# An antibody Fv against a Sphingomonas PqqD family protein

The starting design was an antibody Fv that sat against a PqqD family protein from Sphingomonas, mainly through its heavy chain. All structures and binding effects described here were computed, not measured.

Target sequence: MNDEMIHRDGDWLTARVGDDLVMMSAAEGNYLRLSEVGARVWELLERPQSRDDLHATLIAEYDVPPEECRRAIDDFLATLVSRRAVRID

Starting design: VH: QVQLVQSGAEVKKPGSSVKVSCKASGGSFRFNAFHWVRQAPGQGLEWMGGIAPLFGAADYNQRFKGRVTITADESTSTAYMELSSLRSEDTAVYYCARRDFEQSYGYFFAYWGQGTLVTVSS VL: DIVMTQTPLSLSVTPGQPASISCRSSQSLTNSNGNSRLHWYLQKPGQSPQLLIYFVSNRYSGVPDRFSGSGSGTDFTLKISRVEAEDVGVYYCMQTLYSPLTFGQGTKLEIK

Structure prediction before any mutation:
Amino acid sequence: MNDEMIHRDGDWLTARVGDDLVMMSAAEGNYLRLSEVGARVWELLERPQSRDDLHATLIAEYDVPPEECRRAIDDFLATLVSRRAVRID
Amino acid sequence: QVQLVQSGAEVKKPGSSVKVSCKASGGSFRFNAFHWVRQAPGQGLEWMGGIAPLFGAADYNQRFKGRVTITADESTSTAYMELSSLRSEDTAVYYCARRDFEQSYGYFFAYWGQGTLVTVSS
Amino acid sequence: DIVMTQTPLSLSVTPGQPASISCRSSQSLTNSNGNSRLHWYLQKPGQSPQLLIYFVSNRYSGVPDRFSGSGSGTDFTLKISRVEAEDVGVYYCMQTLYSPLTFGQGTKLEIK
């Protein structure tokens, strides 16, 4: 069981480019490009989420194998943390 | 066994573009992130970017100023890296790499392709 | 960007002798969990890089136990207790805490 809470972090500007979400950091002057599923993760983080809740929501919405999906989500969260887009408490 | 097989060497003129492929086998493509690392002759390793196919999360090293596009095709289990507006200093071996899921966070590139030499000459 | 500085850049070692490679980061690599996101690679002549050590001190599958890693914060060390001929190549440290992911310049290890 994981009690960590996942929060949006930093000042990110967002824009849709086709089906993709482009995120720009004003402070870092860099960007991150997300597709539909990645954009959905960002949307869910409008409010803080537990890791378990985030996993369960995405597994249900996209009907994917649970263990592979959990690992993929955790990897993606690490990417967001590395870009200072997310912090985990 | 995870294997990453890259497309063959290319010779390009300055100002053109190159697209290198990385075909993955031996694991679930959709759920694994793929990264691109290049190495100029006699130089060190430089991370270019990566993509997580499930999330479409493409992350780029800003030093390339938008010249890099990284994509994934789930139907062929193939990741791509396209570098545009080529310059002579883009001459390098381009590697694709994939992490192993040992931890909840972070990466370490456990699986590497064989490398693709791209030569940019006038 | 986090700058990774390796020393020495070149190392010539008699077989059977120890070797030590230092890697220093421009910022602490410790995340909120206390783990340092520092990894070590070997690139043998003519080959792709291969993973040796992940998260400072964990040997990857198949890596001989003569390789060990240590350090914290900004200072990290890779040690080879007894260098063998097959250890020749260029060693790189890499950080994965913040994007862009960055490597050290490499340390070339040769046999005397």

Binder residues carry H: (heavy) or L: (light), and target residues have no prefix. Numbering runs sequentially along each chain, without an antibody scheme.

CDR-H2 set H:Phe55 among Val37, Gly38, Val41, Ala72, Ile73 and Phe76, while its backbone hydrogen-bonded to Arg33 and Ser35. CDR-H1 lay near Pro65 and Glu68. CDR-H3 met the helix running from Arg71 to Arg83, and CDR-L3 covered that helix's far end. Each mutant was made from the best design so far, called the parent.

## The helix and its flanking surfaces

The H:Phe101Ser form of the binder was predicted to grip about as tightly as the parent, which stayed. The ring had rested on Arg71 and Asp75, whereas serine offered a backbone hydrogen bond to Arg71. The aromatic side chain appeared dispensable.

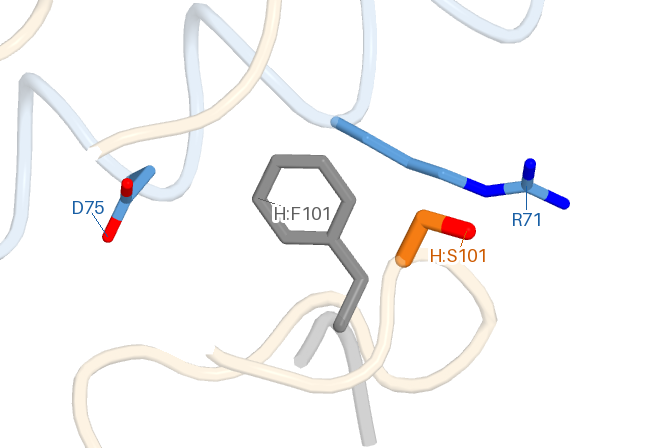
H:Phe101Ser beside Arg71 and Asp75, with the old side chain gray, the new one orange and target residues blue. In every panel, a dashed line is a polar contact in that particular model; the text counts only contacts that most of the models share.

Grafting H:Ala57Leu onto the parent left its predicted grip essentially unchanged, and the mutant was set aside. Alanine had touched only Phe76, while leucine also reached Leu32, Leu34 and Thr79. This largely nonpolar patch had room for leucine, but added contact alone brought no clear gain.

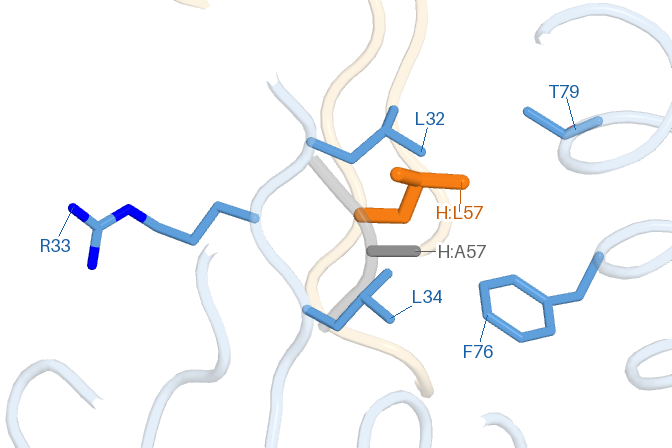
H:Ala57Leu among Leu32, Leu34, Phe76 and Thr79.

The H:Ser28Arg + H:Asp59Leu + L:Tyr98Ala mutant was compared with the parent, and its predicted binding was far worse. It could not be placed reliably on the target. Previously, H:Ser28 had hydrogen-bonded to Glu68, H:Asp59 had formed a salt bridge with Arg83, and L:Tyr98 had covered Ser82 and Arg84. Disturbing any of these might explain the result.

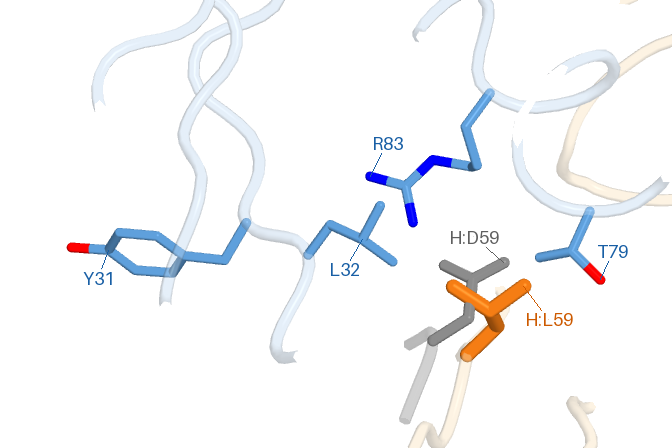
H:Asp59Leu near Tyr31, Leu32, Thr79 and Arg83.

The H:Phe31Met + H:Leu54Ser + H:Ala57Lys form was expected to grip far less tightly, and its position on the target was likewise uncertain. The original residues had touched a patch including Val64 and Pro65, then Val37 and Phe76, respectively. Bringing polar serine and charged lysine to nonpolar surfaces was plausibly costly.

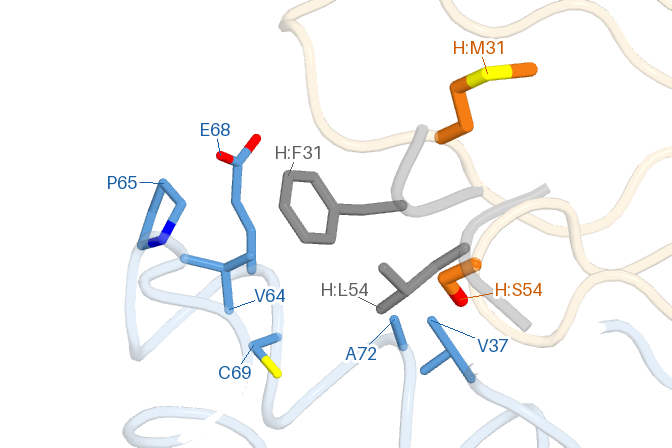
H:Phe31Met + H:Leu54Ser laid onto the parent's pose, near Val37, Val64, Pro65 and Glu68.

Adding H:Phe31Tyr + H:Ala57Leu + L:Arg37Leu improved the predicted grip, and this mutant became the parent. H:Tyr31 kept the contacts with Val64, Pro65 and Glu68 but gave up Cys69 and Ala72. H:Leu57 again extended from Phe76 to Leu32, Leu34 and Thr79, while neither residue at L:37 steadily touched the target. Elsewhere, H:Tyr60 gained a backbone hydrogen bond to Arg83, and H:Tyr107 reached Ala78. Since H:Ala57Leu alone had been neutral, the gain probably needed at least one of its companions.

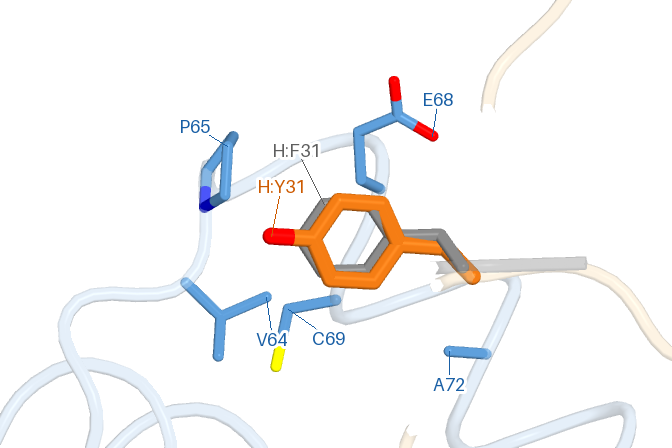
H:Phe31Tyr beside Val64, Pro65, Glu68, Cys69 and Ala72.

## The light chain at the helix end

The L:Ser99Ala mutant was predicted to bind far better and became the parent. Alanine kept the backbone hydrogen bond with Ser82 and the contact with Arg83, and now also nestled against Ser82. H:Arg99 gained a hydrogen bond to the Arg71 backbone. A hydroxyl is costly to bury without a partner, so a methyl group may have suited this spot better, although the modest contact changes hardly explained so large an effect.

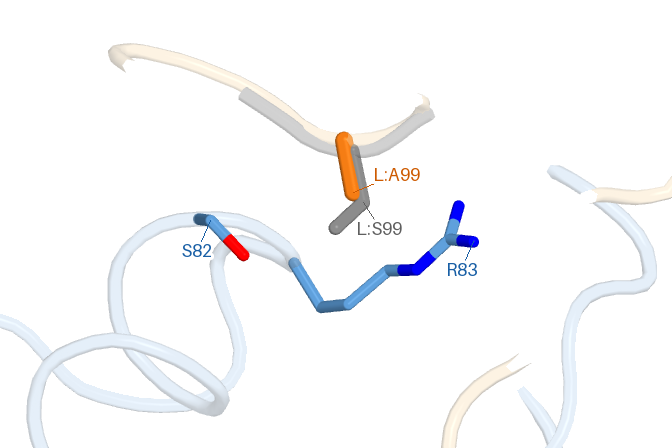
L:Ser99Ala beside Ser82 and Arg83.

## The strand and the Val64 patch

The H:Gly56Arg + H:Leu57Pro + H:Ser104Gly form was computed to grip far less tightly. The backbone bond from H:Gly56 to Ser35 disappeared, and arginine only grazed that region. Proline merely brushed Arg33 and Leu34, where leucine had spanned strand and helix. H:104 lost a faint contact with Asp74. Replacing flexible glycine and introducing rigid proline next to it probably distorted CDR-H2.

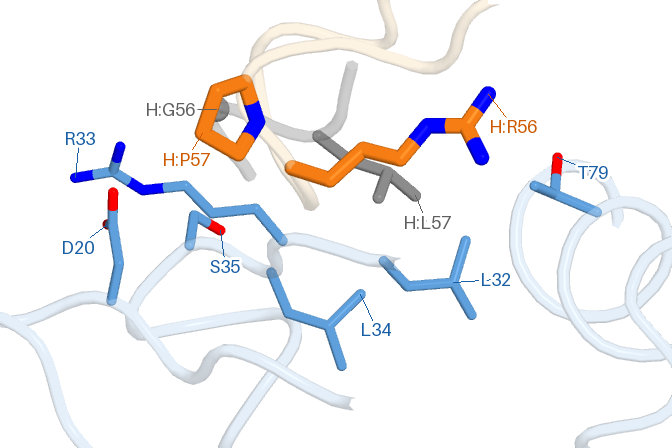
H:Leu57Pro + H:Gly56Arg near Leu32, Arg33, Leu34 and Ser35, with the parent laid onto the new pose.

Introducing H:Tyr31Leu loosened the predicted grip. Leucine retained Val64 and Glu68 but traded Pro65 for Ala72. H:Ala33 also lost its hold on Asp75, and H:Phe55 lost a backbone bond to Ser35. Aromatic rings stack well on proline, which may be why both phenylalanine and tyrosine had suited this position.

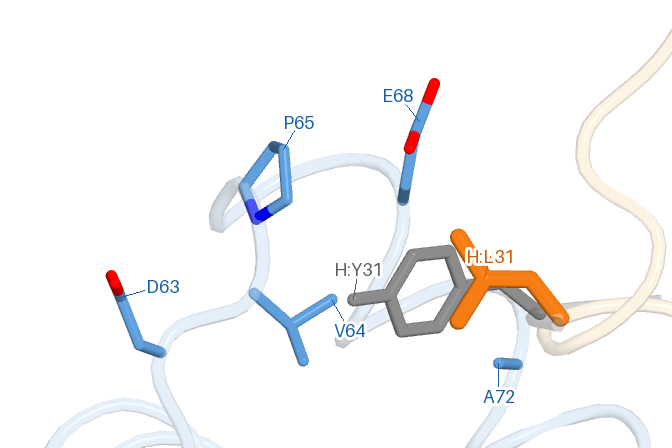
H:Tyr31Leu beside Val64, Pro65, Glu68 and Ala72.

## CDR-H3 along the helix

The H:Ala58Val + H:Phe101Ser + H:Glu102Asp mutant was weighed against the parent. Its predicted binding was better, and it became the new parent. H:Val58 preserved the backbone pairing with Arg33, and H:Ser101 still touched Arg71. H:Asp102 formed a salt bridge with Arg71, whereas the longer glutamate had found no steady partner. That bridge was a plausible source of the gain, though it was not tested alone.

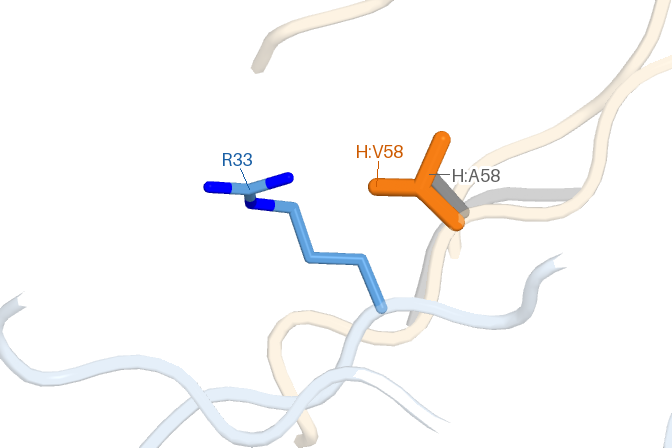
H:Ala58Val beside Arg33.

The H:Phe34Ile + H:Tyr105Val + H:Tyr107Phe form was modelled as gripping about equally tightly, so the parent stayed. H:34 made no lasting target contact before or after, and H:Val105 kept Asp74 but lost Ala78. H:Phe107 still lay on Ala78 and Thr79, without tyrosine's hydrogen bonds to Thr79. Those bonds seemed dispensable in this combination.

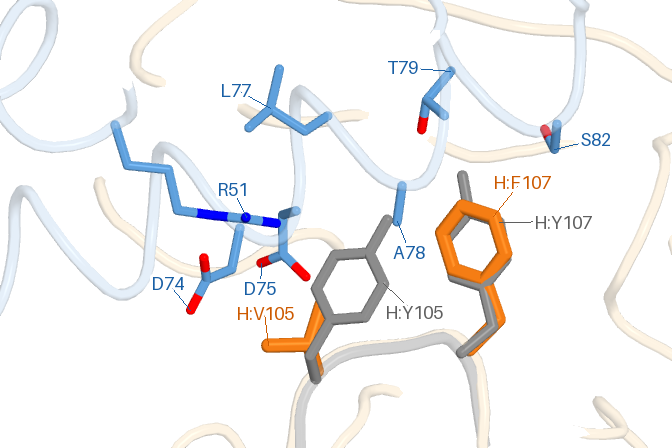
H:Tyr107Phe + H:Tyr105Val near Asp74, Ala78 and Thr79.

## CDR-H1 and CDR-H2 across the target face

Grafting H:Tyr31Lys + H:Gly56Ile + H:Asp102Trp onto the parent greatly loosened its predicted grip. No dependable bound arrangement emerged, so the new contacts were unknown. The mutant removed the ring on Pro65, the glycine at Ser35 and the charge paired with Arg71 all at once, leaving the blame unresolved.

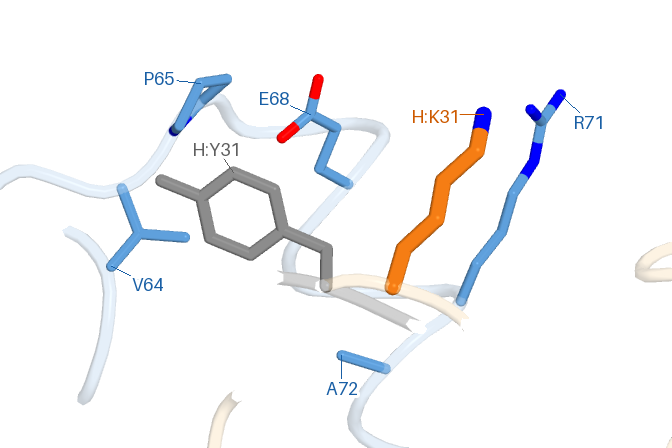
H:Tyr31Lys near Val64, Pro65, Glu68 and Arg71.

The H:Leu57Tyr mutant was assessed next, and its computed binding was far worse. Tyrosine still met Leu32, Leu34, Phe76 and Thr79, but not Leu80. Although H:Gly56 gained a bond to the Ser35 backbone, H:Ala33 lost Asp75 and H:Leu54 lost Val64. A site that had accepted alanine and leucine probably could not hold this long, polar-tipped ring without shifting nearby loops.

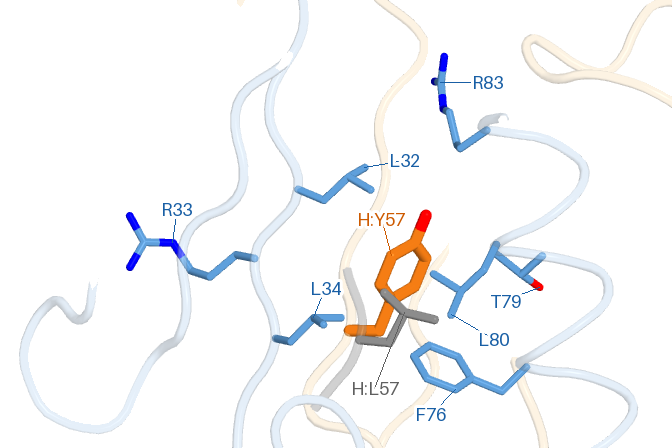
H:Leu57Tyr among Leu32, Leu34, Phe76, Thr79 and Leu80.

The H:Ser28Thr + H:Leu57Ile + H:Tyr107Arg form was predicted to hold far less tightly. Threonine preserved the bond to Glu68, while isoleucine lost Leu32. Arginine stayed on Ala78 but exchanged tyrosine's Thr79 contacts for a hydrogen bond to Ser82, and the H:Asp102 salt bridge vanished. Losing the ring, changing the branching at H:57, or both could have been responsible.

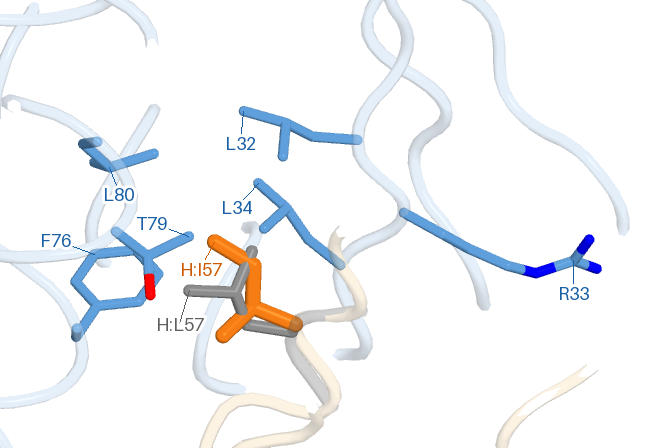
H:Leu57Ile among Leu32, Leu34, Phe76, Thr79 and Leu80.

## The rim of the interface

Adding H:Ser28Tyr + H:Tyr31Ile + L:Ser32Leu weakened the expected grip sharply. H:Tyr28 leaned on Pro65 and Glu68 without serine's hydrogen bond, and H:Ile31 gave up Val64 and Pro65 while gaining Ala72. L:32 still only skimmed Ile88. H:Asp102 lost its salt bridge and H:Tyr107 its bonds to Thr79, suggesting that the disturbance spread to CDR-H3.

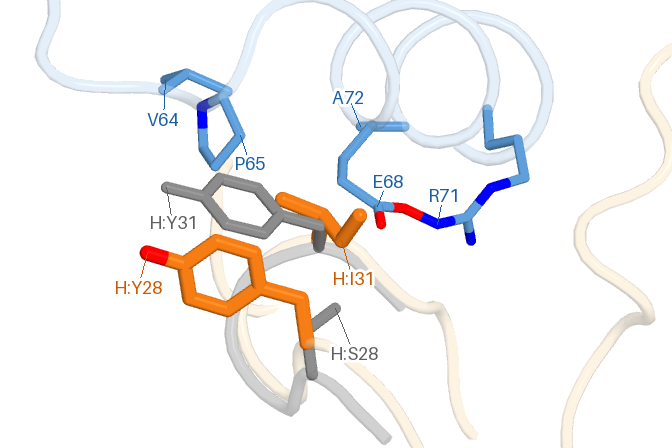
H:Tyr31Ile + H:Ser28Tyr near Val64, Pro65, Glu68 and Ala72.

Set against the parent, the H:Val58Tyr + H:Asp59Glu + H:Tyr105Phe mutant had far worse predicted binding. H:Tyr58 kept the backbone bond and added packing against Arg33. H:Glu59 retained the Arg83 salt bridge but lost aspartate's bond to Asn30 and its packing against Leu32, Thr79 and Arg83. H:Phe105 no longer held Asp74 or Ala78. Conserving charge at H:59 may not have conserved fit, though the other substitutions could also have contributed.

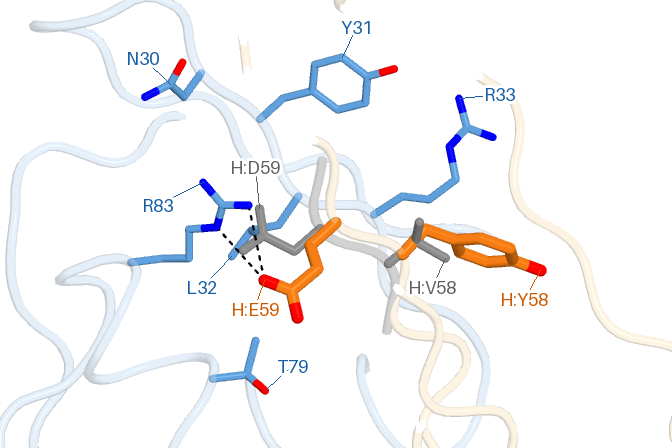
H:Asp59Glu + H:Val58Tyr near Asn30, Leu32, Arg33, Thr79 and Arg83.

The H:Ser101Phe + H:Asp102Gly + L:Ser32Arg form was predicted to grip about as tightly as the parent and was not adopted. H:Phe101 touched Arg71 as serine had, while glycine removed the salt bridge to it. L:Arg32 replaced a glancing contact at Ile88 with packing against Arg87 and a salt bridge to Asp89, and H:Tyr105 reached Leu77. The gains may have offset the loss.

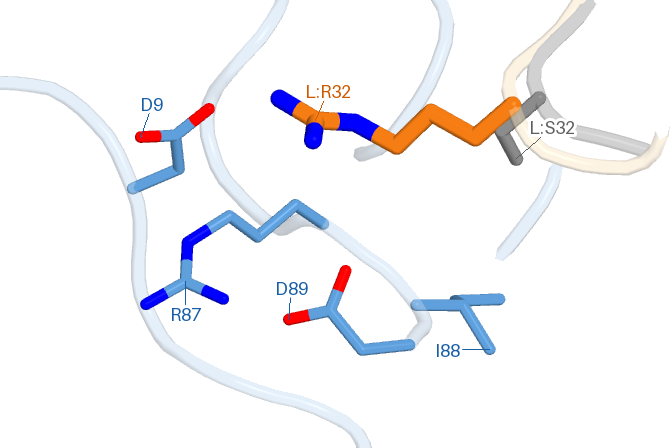
L:Ser32Arg near Asp9, Arg87, Ile88 and Asp89.

## The whole interface

The best design carried H:Phe31Tyr + H:Ala57Leu + H:Ala58Val + H:Phe101Ser + H:Glu102Asp + L:Arg37Leu + L:Ser99Ala. It was predicted to bind far better than the start, with a confidently modelled interface.

Final design: VH: QVQLVQSGAEVKKPGSSVKVSCKASGGSFRYNAFHWVRQAPGQGLEWMGGIAPLFGLVDYNQRFKGRVTITADESTSTAYMELSSLRSEDTAVYYCARRDSDQSYGYFFAYWGQGTLVTVSS VL: DIVMTQTPLSLSVTPGQPASISCRSSQSLTNSNGNSLLHWYLQKPGQSPQLLIYFVSNRYSGVPDRFSGSGSGTDFTLKISRVEAEDVGVYYCMQTLYAPLTFGQGTKLEIK

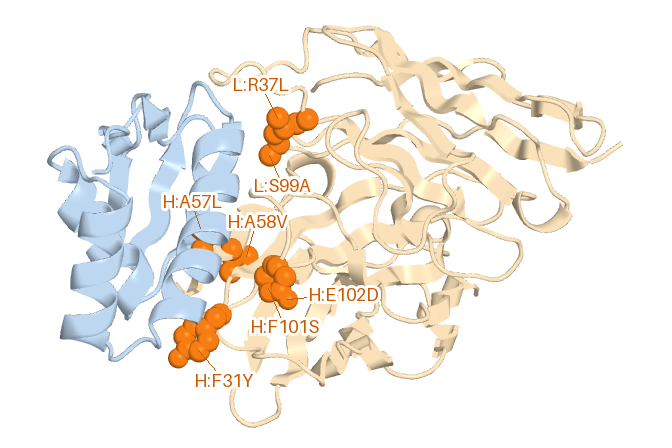
The final complex, with the target pale blue, the binder pale orange and side chains that differ from the start as orange spheres.

The predictions favored a nonpolar core of H:Phe55, which was never varied, and leucine at H:57, beside backbone bonds to Arg33 and Ser35. Around it they favored an aromatic ring at H:31 against Pro65 and, as the clearest single gain, alanine at L:99 against Ser82 and Arg83. Along the helix, the best design paired H:Asp59 with Arg83, H:Arg99 with Asp75 and H:Asp102 with Arg71, though the last pair appeared replaceable. A ring at H:107 covered Ala78 and Thr79, while H:101 needed none.

The predictions argued directly against tyrosine at H:57 and leucine at H:31. Less certainly, because these substitutions came in groups, they discouraged bulky replacements for H:Gly56, lysine, proline or isoleucine at H:57, arginine at H:107, and changes to the charge or length of H:Asp59.